Scientist: Which surface of sheep interleukin-8 does this antibody Fv cover? Here are the sequences.

Target: AVLSRMSTELRCQCIKTHSTPFHPKFIKELRVIESGPHCENSEIIVKLTNGKEVCLDPKEKWVQKVVQAFLKRAEKQDP

Starting design: VH: QVQLVQSGAEVKKPGASVKVSCKASGYNATQRFHHWVRQAPGQGLEWMGYIFMRVGYTKYNEKFRGKATMTSDTSASTAYMELSSLRSDDTAVYYCARRAKEGDALAYWGQGTTVTVSS VL: DIVMTQSPSTLSASVGDRVTITCKASQDISNYLAWYQQKPGKAPKLLISDATSLQSGVPSRFSGSGSGTEFTLTISSLQPDDFATYFCQQDKSDPLTFGQGTKLEIK

This is the structural model for those sequences.
């Protein structure tokens, strides 16, 4: 997937979403961009352990599971 | 010393909106899911959804899609829930809550915010 | 959605009685069930997680049992402080759902 921030026409940052499920252990960082004037959909962008950034479709169930597992792990580690 | 302190009671007319706050202290709120649960007068508990504070990831109970909007302010350690287009059947106590640890049930609760919608 | 059905809706009992409250899930939730106590004007208080695990500080007269679709909360010797409404809640899948509650009244 390719991220684009150069548009001056208020466009979504995600052009294409990654469709192949993967294990949450490969996620290094995650950010959510809420819907707004730039994009009618919420966007999920992850940085993988190999350094690549990919977009995930928030509506896909496998994405929801992977993101939730990643965030639950972060919650567990907070003392 | 974990505390969740909610904003005060609100009385609203039908059609208005309300924003309830839930301020966290005594823990690192940025790395936690904060859940919202409502209880209509004399009735049971309904889970509304959650937000993970640092990244703003939300999940809504479908029943409340379009009614509730959950946001957070990480710098203030505060979660928010806004209810729009209020109706009389939105009258309820709204609680924020969090788990003690991953996999546990909701162990810590705010004191609740009563929202009354009357004509 | 997983429907949680509690019985009875209201239970009258005397101090010292052994009481049980039943919770049925509309589908298998393994052991992902919690019990809460709620007194008027107060937030719910977690009593039991994972069907049987007693929360720290909860008196040992409270116990939980069951798995799959049927669960019970037992109070072995009812105390005056136990007057409250009790809710079960499944934690297997979203949306999280609660039973409608059991009001325990002291006779």
């Amino acid at each position: 997937a390719v991220l684009s921030r150069m548009s001056t026409e208020l466009r979504c940052q995600c052009i294409k979403t990654h469709s192949t499920p993967f294990h949450p252990k490969f996620i290094k960082e995650l950010r959510v961009i809420e819907s707004g004037p730039h994009c009618e959909n919420s966007e999920i962008i992850v940085k993988l352990t190999n350094g690549k950034e990919v977009c995930l479709d928030p509506k896909e169930k496998w994405v929801q599971k992977v993101v939730q597992a990643f965030l639950k792990r972060a919650e567990k580690q907070d003392p | 010393q974990v505390q969740l302190v909610q904003s005060g009671a609100e009385v609203k007319k039908p059609g208005a909106s309300v924003k309830v706050s839930c301020k966290a202290s005594g823990y690192n709120a940025t790395q936690r899911f904060h859940h919202w649960v409502r209880q209509a007068p004399g009735q049971g508990l309904e889970w509304m959804g959650y937000i993970f504070m640092r990244v703003g990831y939300t999940k809504y109970n479908e029943k409340f899609r379009g009614k509730a909007t959950m946001t957070s302010d990480t710098s203030a350690s505060t979660a928010y829930m806004e209810l729009s287009s209020l109706r009389s059947d939105d009258t309820a106590v709204y609680y924020c809550a969090r788990r003690a640890k991953e996999g546990d049930a909701l162990a810590y609760w705010g004191q609740g915010t009563t929202v009354t919608v009357s004509s | 959605d997983i429907v949680m059905t509690q019985s009875p809706s209201t239970l009258s009992a005397s101090v010292g009685d052994r009481v049980t409250i039943t919770c049925k899930a509309s589908q298998d939730i393994s052991n992902y069930l919690a019990w809460y106590q709620q007194k008027p004007g107060k937030a719910p208080k977690l009593l039991i997680s994972d069907a049987t695990s007693l929360q720290s500080g909860v008196p040992s007269r409270f116990s939980g049992s069951g798995s799959g679709t049927e669960f019970t909360l037992t109070i072995s010797s009812l105390q005056p402080d136990d007057f409250a409404t009790y809710f079960c809640q499944q934690d297997k899948s979203d949306p999280l759902t609660f039973g409608q509650g059991t009001k325990l009244e002291i006779k």

Colleague: It covers one face of the C-terminal helix, the tail beyond it and a neighboring strand. Every structure here is predicted, and every outcome is inferred from those structures without measurement. Numbering runs sequentially along each chain.

In CDR-H1, VH Gln31, Arg32 and Phe33 lie along target Leu71, Lys72, Glu75 and Asp78. In CDR-H2, VH Phe52, Val55 and Tyr57 gather around target Leu71, while VH Tyr50 and Tyr57 hydrogen-bond to target Gln68. Each step is compared with the reference, the best design so far.

Scientist: What does VH p.Gln31Arg do?

Colleague: It is predicted to be tolerated, without gain, so the reference stays. Glutamine rests against target Asp78, whereas arginine only grazes target Ala74, Glu75 and Asp78. A positive charge might suit those acidic neighbors, but no salt bridge appears.

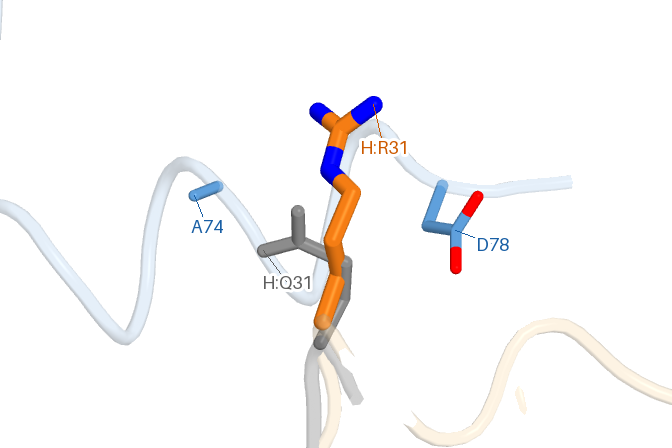
VH p.Gln31Arg with target Ala74 and Asp78, showing the old side chain in gray, the new in orange and target residues in blue. In every panel, a dashed line is a polar contact in that particular model; the discussion ignores those that don't recur across predictions.

Scientist: And VH p.Phe33Val/VL p.Asp94Glu?

Colleague: The pair is predicted to impair binding. VH Phe33 lies against target Leu71, Lys72 and Glu75, while VL Asp94, in CDR-L3, merely brushes target Gln68. The variant cannot be placed reliably. Valine may be too small to replace the ring, though neither mutation is isolated.

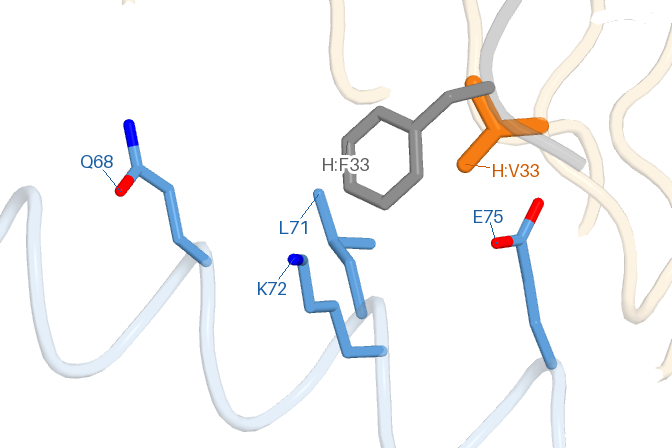
VH p.Phe33Val with target Gln68, Leu71, Lys72 and Glu75.

Scientist: How about VH p.Phe52Tyr?

Colleague: That design is less likely to bind, by the model. Phenylalanine meets target Leu71, and tyrosine's position is uncertain. The added hydroxyl plausibly fits poorly at this hydrophobic contact.

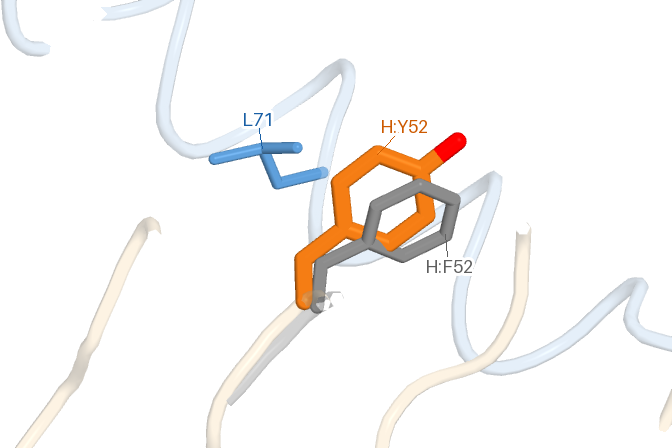
VH p.Phe52Tyr with target Leu71, the old binder overlaid on the new pose.

Scientist: What comes of VH p.Gln31Tyr/p.Tyr57Ser?

Colleague: This step is predicted to destabilize the complex. In the reference, VH Gln31 touches target Asp78, and VH Tyr57 spans target Val67, Gln68 and Leu71. No dependable arrangement emerges afterward. Serine probably cannot cover that stretch of helix, although the bulk added at VH position 31 could also matter.

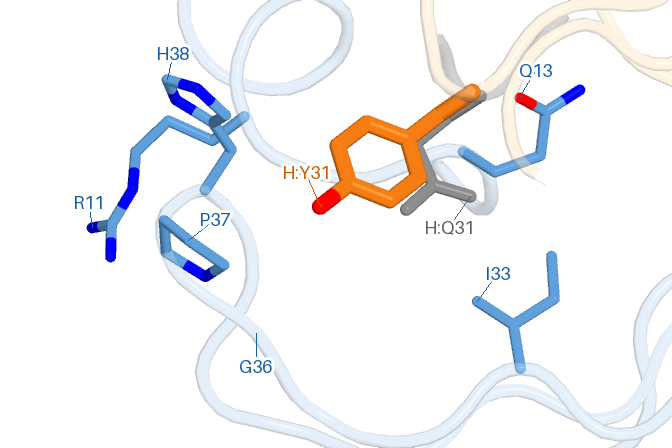
VH p.Gln31Tyr with target Arg11, Gln13, Ile33, Gly36, Pro37 and His38, the old binder overlaid on the new pose.

Scientist: And VH p.Arg54Lys/p.Glu102Asp?

Colleague: The modelled interface deteriorates. Both mutations, in CDR-H2 and CDR-H3 respectively, preserve charge, and neither original residue consistently touches the target. The variant's placement is unresolved, and the contacts don't explain the loss.

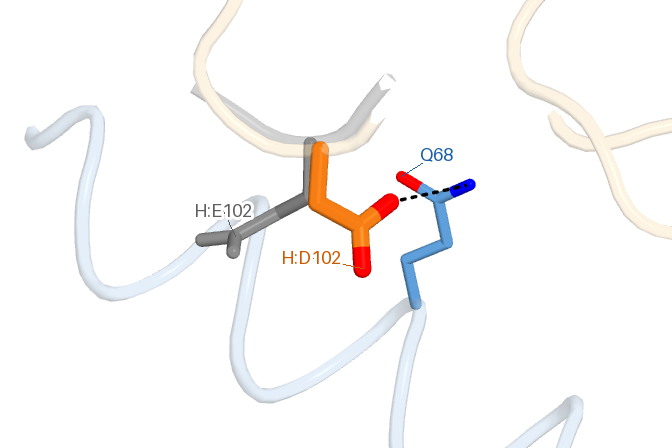
VH p.Glu102Asp with target Gln68, the old binder overlaid on the new pose.

Scientist: What happens with VL p.Ser93Asp?

Colleague: It is predicted to improve binding, and this design becomes the reference. Neither serine nor aspartate at this CDR-L3 position keeps contact with the target. An indirect effect of charge or loop shape is possible, but the contacts offer no explanation.

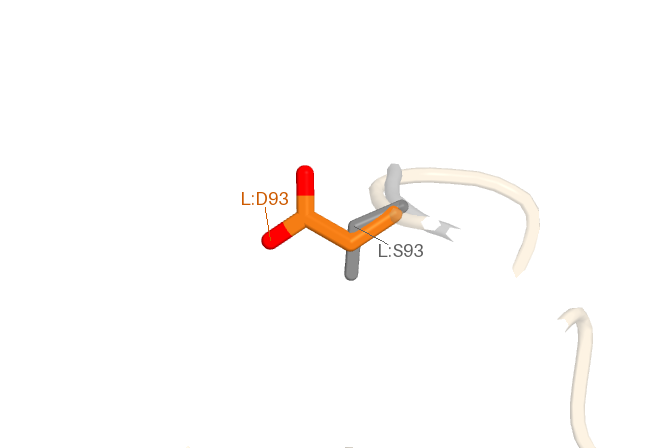
VL p.Ser93Asp, with no target residue near enough to draw.

Scientist: How does VH p.Arg32Tyr fare?

Colleague: It is predicted to be severely damaging. Arginine lies against target Glu75 and Asp78, forming a salt bridge with the latter. The tyrosine variant has no trustworthy pose, but a neutral ring cannot make that bridge, which suggests the positive charge matters here.

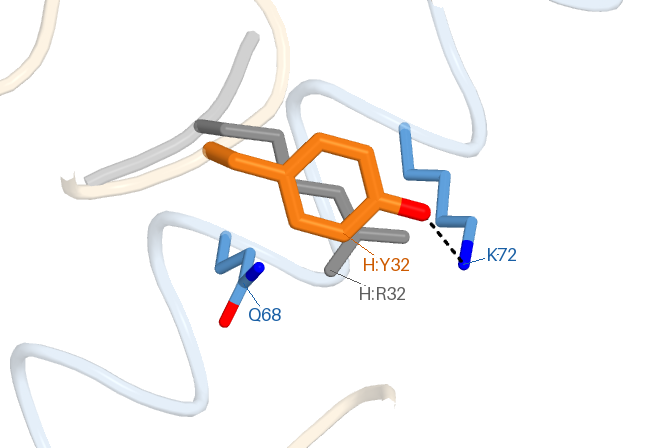
VH p.Arg32Tyr with target Gln68 and Lys72, the old binder overlaid on the new pose.

Scientist: And VH p.Gln31His/p.Val55Gln?

Colleague: This design is far less likely to bind, by the model. In the reference, VH Gln31 only skims target Ala74 and Glu75, while VH Val55 nestles against target Leu30 and Leu71. The new contacts are uncertain. A polar amide beside those leucines is the likelier problem, though histidine may contribute.

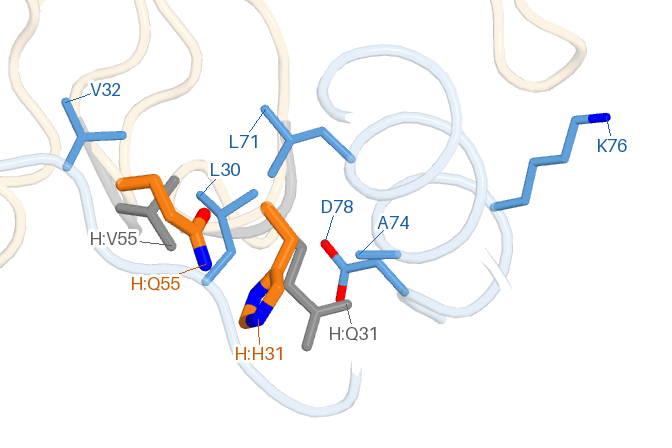
VH p.Gln31His/p.Val55Gln with target Leu30, Val32, Leu71, Ala74, Lys76 and Asp78.

Scientist: What about VH p.Gln31Ser/p.Ala100Gly?

Colleague: Together they are predicted to stabilize the complex, and both enter the reference. Serine settles against target Asp78, where glutamine only skims the helix. VH position 100, in CDR-H3, has no lasting target contact before or after. Smaller residues may help the loops fit, but neither mutation can take sole credit.

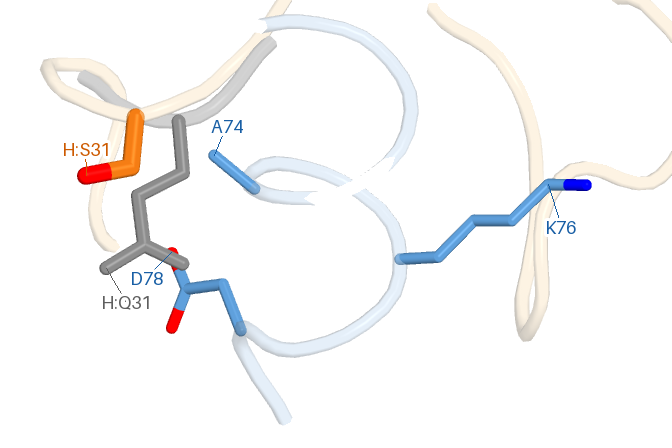
VH p.Gln31Ser with target Ala74, Lys76 and Asp78.

Scientist: And VH p.Gly103His/VL p.Tyr32Lys?

Colleague: The modelled interface improves, so both are carried forward. Glycine in CDR-H3 makes no persistent contact, whereas histidine reaches target Lys72, Glu75 and Lys76 and hydrogen-bonds to the Lys72 backbone. Its polar ring seems suited to this charged stretch. Meanwhile, VH Ser31 loses touch with target Asp78. VL position 32, in CDR-L1, has no consistent contact either way, but may contribute indirectly.

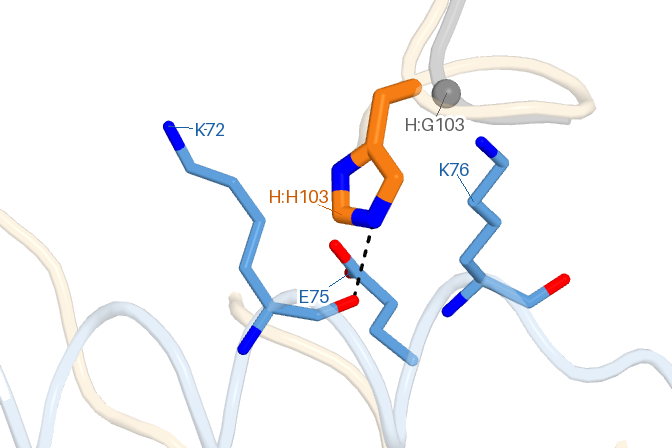
VH p.Gly103His with target Lys72, Glu75 and Lys76.

Scientist: What follows from VH p.Val55Ile/p.Tyr57Leu?

Colleague: They are predicted to impair binding greatly. In the reference, VH Val55 covers target strand residues Leu30, Arg31 and Val32. VH Tyr57 contacts target Val32, Ile44, Val67, Gln68 and Leu71, with a hydrogen bond to Gln68. The variant finds no convincing placement. Hydrophobicity alone seems insufficient: leucine lacks the ring and hydroxyl, and isoleucine may crowd the strand.

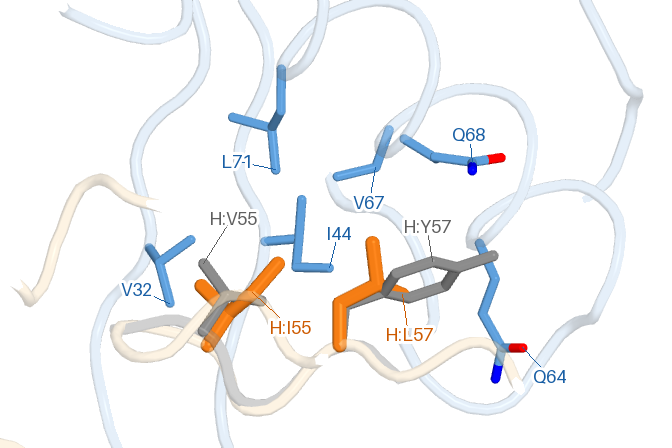
VH p.Val55Ile/p.Tyr57Leu with target Val32, Ile44, Gln64, Val67, Gln68 and Leu71, the old binder overlaid on the new pose.

Scientist: How about VH p.Phe33Met/p.His103Phe?

Colleague: The pair is predicted to be damaging. Methionine preserves the contacts with target Leu71, Lys72 and Glu75, but VH Phe103 loses histidine's hold on the helix, perhaps because its ring cannot make the hydrogen bond. Elsewhere, VH Tyr50 replaces VH Tyr57 at target Gln68, and VH Arg32 gains a hydrogen bond to the backbone of target Glu75.

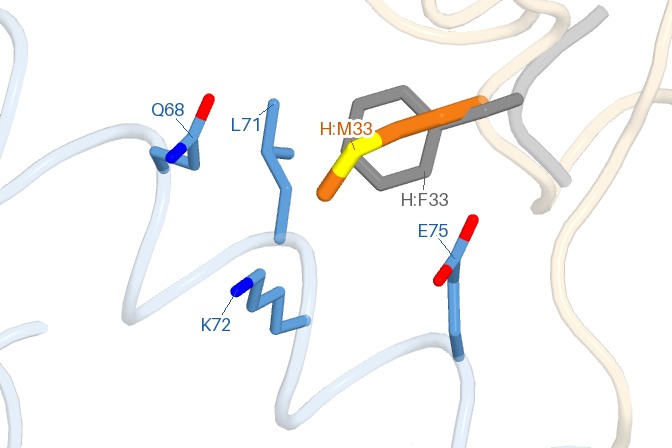
VH p.Phe33Met with target Gln68, Leu71, Lys72 and Glu75.

Scientist: And VH p.His103Phe/VL p.Asp93Ser?

Colleague: The modelled interface deteriorates. Histidine's contacts vanish again, while VL position 93 still has no regular target partner. VH Ser31, Arg32 and Tyr50 gain interactions with target Asp78, Glu75 and Gln68 respectively, without compensating. Since this step also reverses an earlier favorable mutation, either change could be responsible.

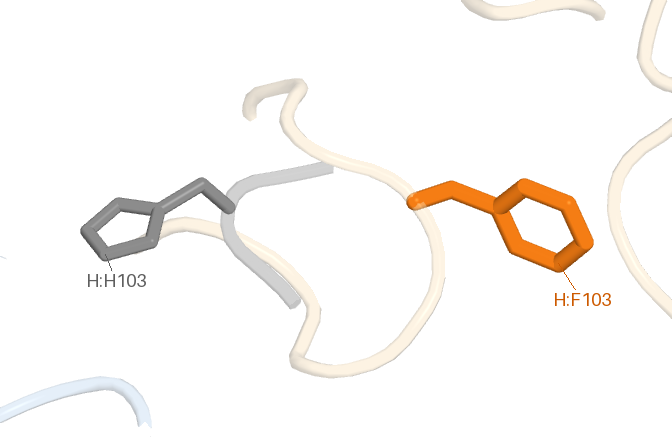
VH p.His103Phe, the old binder overlaid on the new pose, with no target residue near enough to draw.

Scientist: What does VH p.Phe33Met do alone?

Colleague: It is predicted to be tolerated, and the reference is unchanged. Like phenylalanine, methionine covers target Leu71, Lys72 and Glu75 and hydrogen-bonds through its backbone to Glu75. It also reaches target Gln68, where VH Tyr50 again replaces VH Tyr57, and VH Ser31 regains target Asp78. This points to VH p.His103Phe as the likely liability when the two are combined.

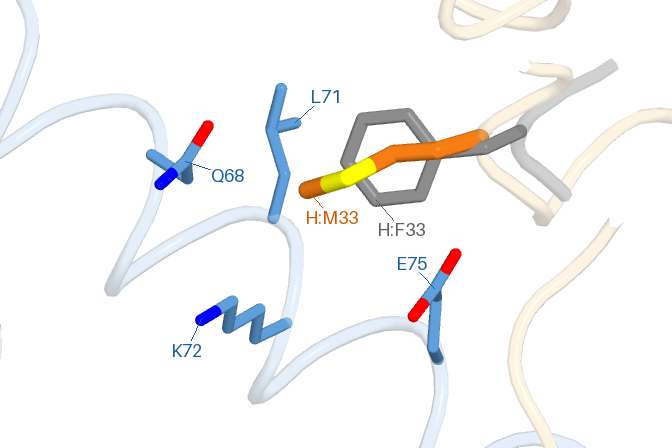
VH p.Phe33Met with target Gln68, Leu71, Lys72 and Glu75.

Scientist: Which design is best overall?

Colleague: The one carrying VH p.Gln31Ser/p.Ala100Gly/p.Gly103His and VL p.Tyr32Lys/p.Ser93Asp. By the model, it is far more likely to bind than the starting design, though confidence in its interface is moderate.

Final design: VH: QVQLVQSGAEVKKPGASVKVSCKASGYNATSRFHHWVRQAPGQGLEWMGYIFMRVGYTKYNEKFRGKATMTSDTSASTAYMELSSLRSDDTAVYYCARRGKEHDALAYWGQGTTVTVSS VL: DIVMTQSPSTLSASVGDRVTITCKASQDISNKLAWYQQKPGKAPKLLISDATSLQSGVPSRFSGSGSGTEFTLTISSLQPDDFATYFCQQDKDDPLTFGQGTKLEIK

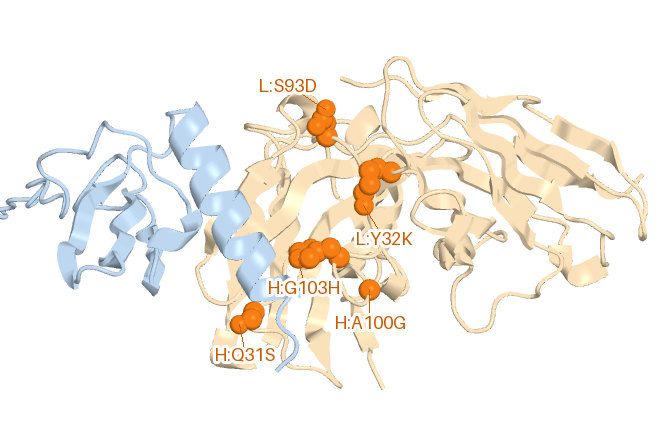
The final complex, with the target pale blue, the binder pale orange and side chains that differ from the start as orange spheres.

Scientist: So what does this target want from a binder?

Colleague: The predictions favor closely fitted hydrophobic cover over target Leu71 and the adjacent strands: phenylalanine at VH 52, compact valine at VH 55, and tyrosine at VH 57, which also hydrogen-bonds to target Gln68. VH Lys59 rests on that same glutamine. VH 33 suits a large nonpolar side chain, either phenylalanine or methionine.

Toward the helix's charged end, they favor arginine at VH 32, although only its contact with target Glu75 persists in the final design, and histidine at VH 103, offering both packing and a hydrogen bond. Aspartate at VL 93 is favored without direct contact.

They argue against adding a hydroxyl at VH 52 or putting tyrosine at VH 32. Less certainly, because the evidence comes from paired mutations, they disfavor valine at VH 33, phenylalanine at VH 103, a larger or polar residue at VH 55, and losing the ring at VH 57.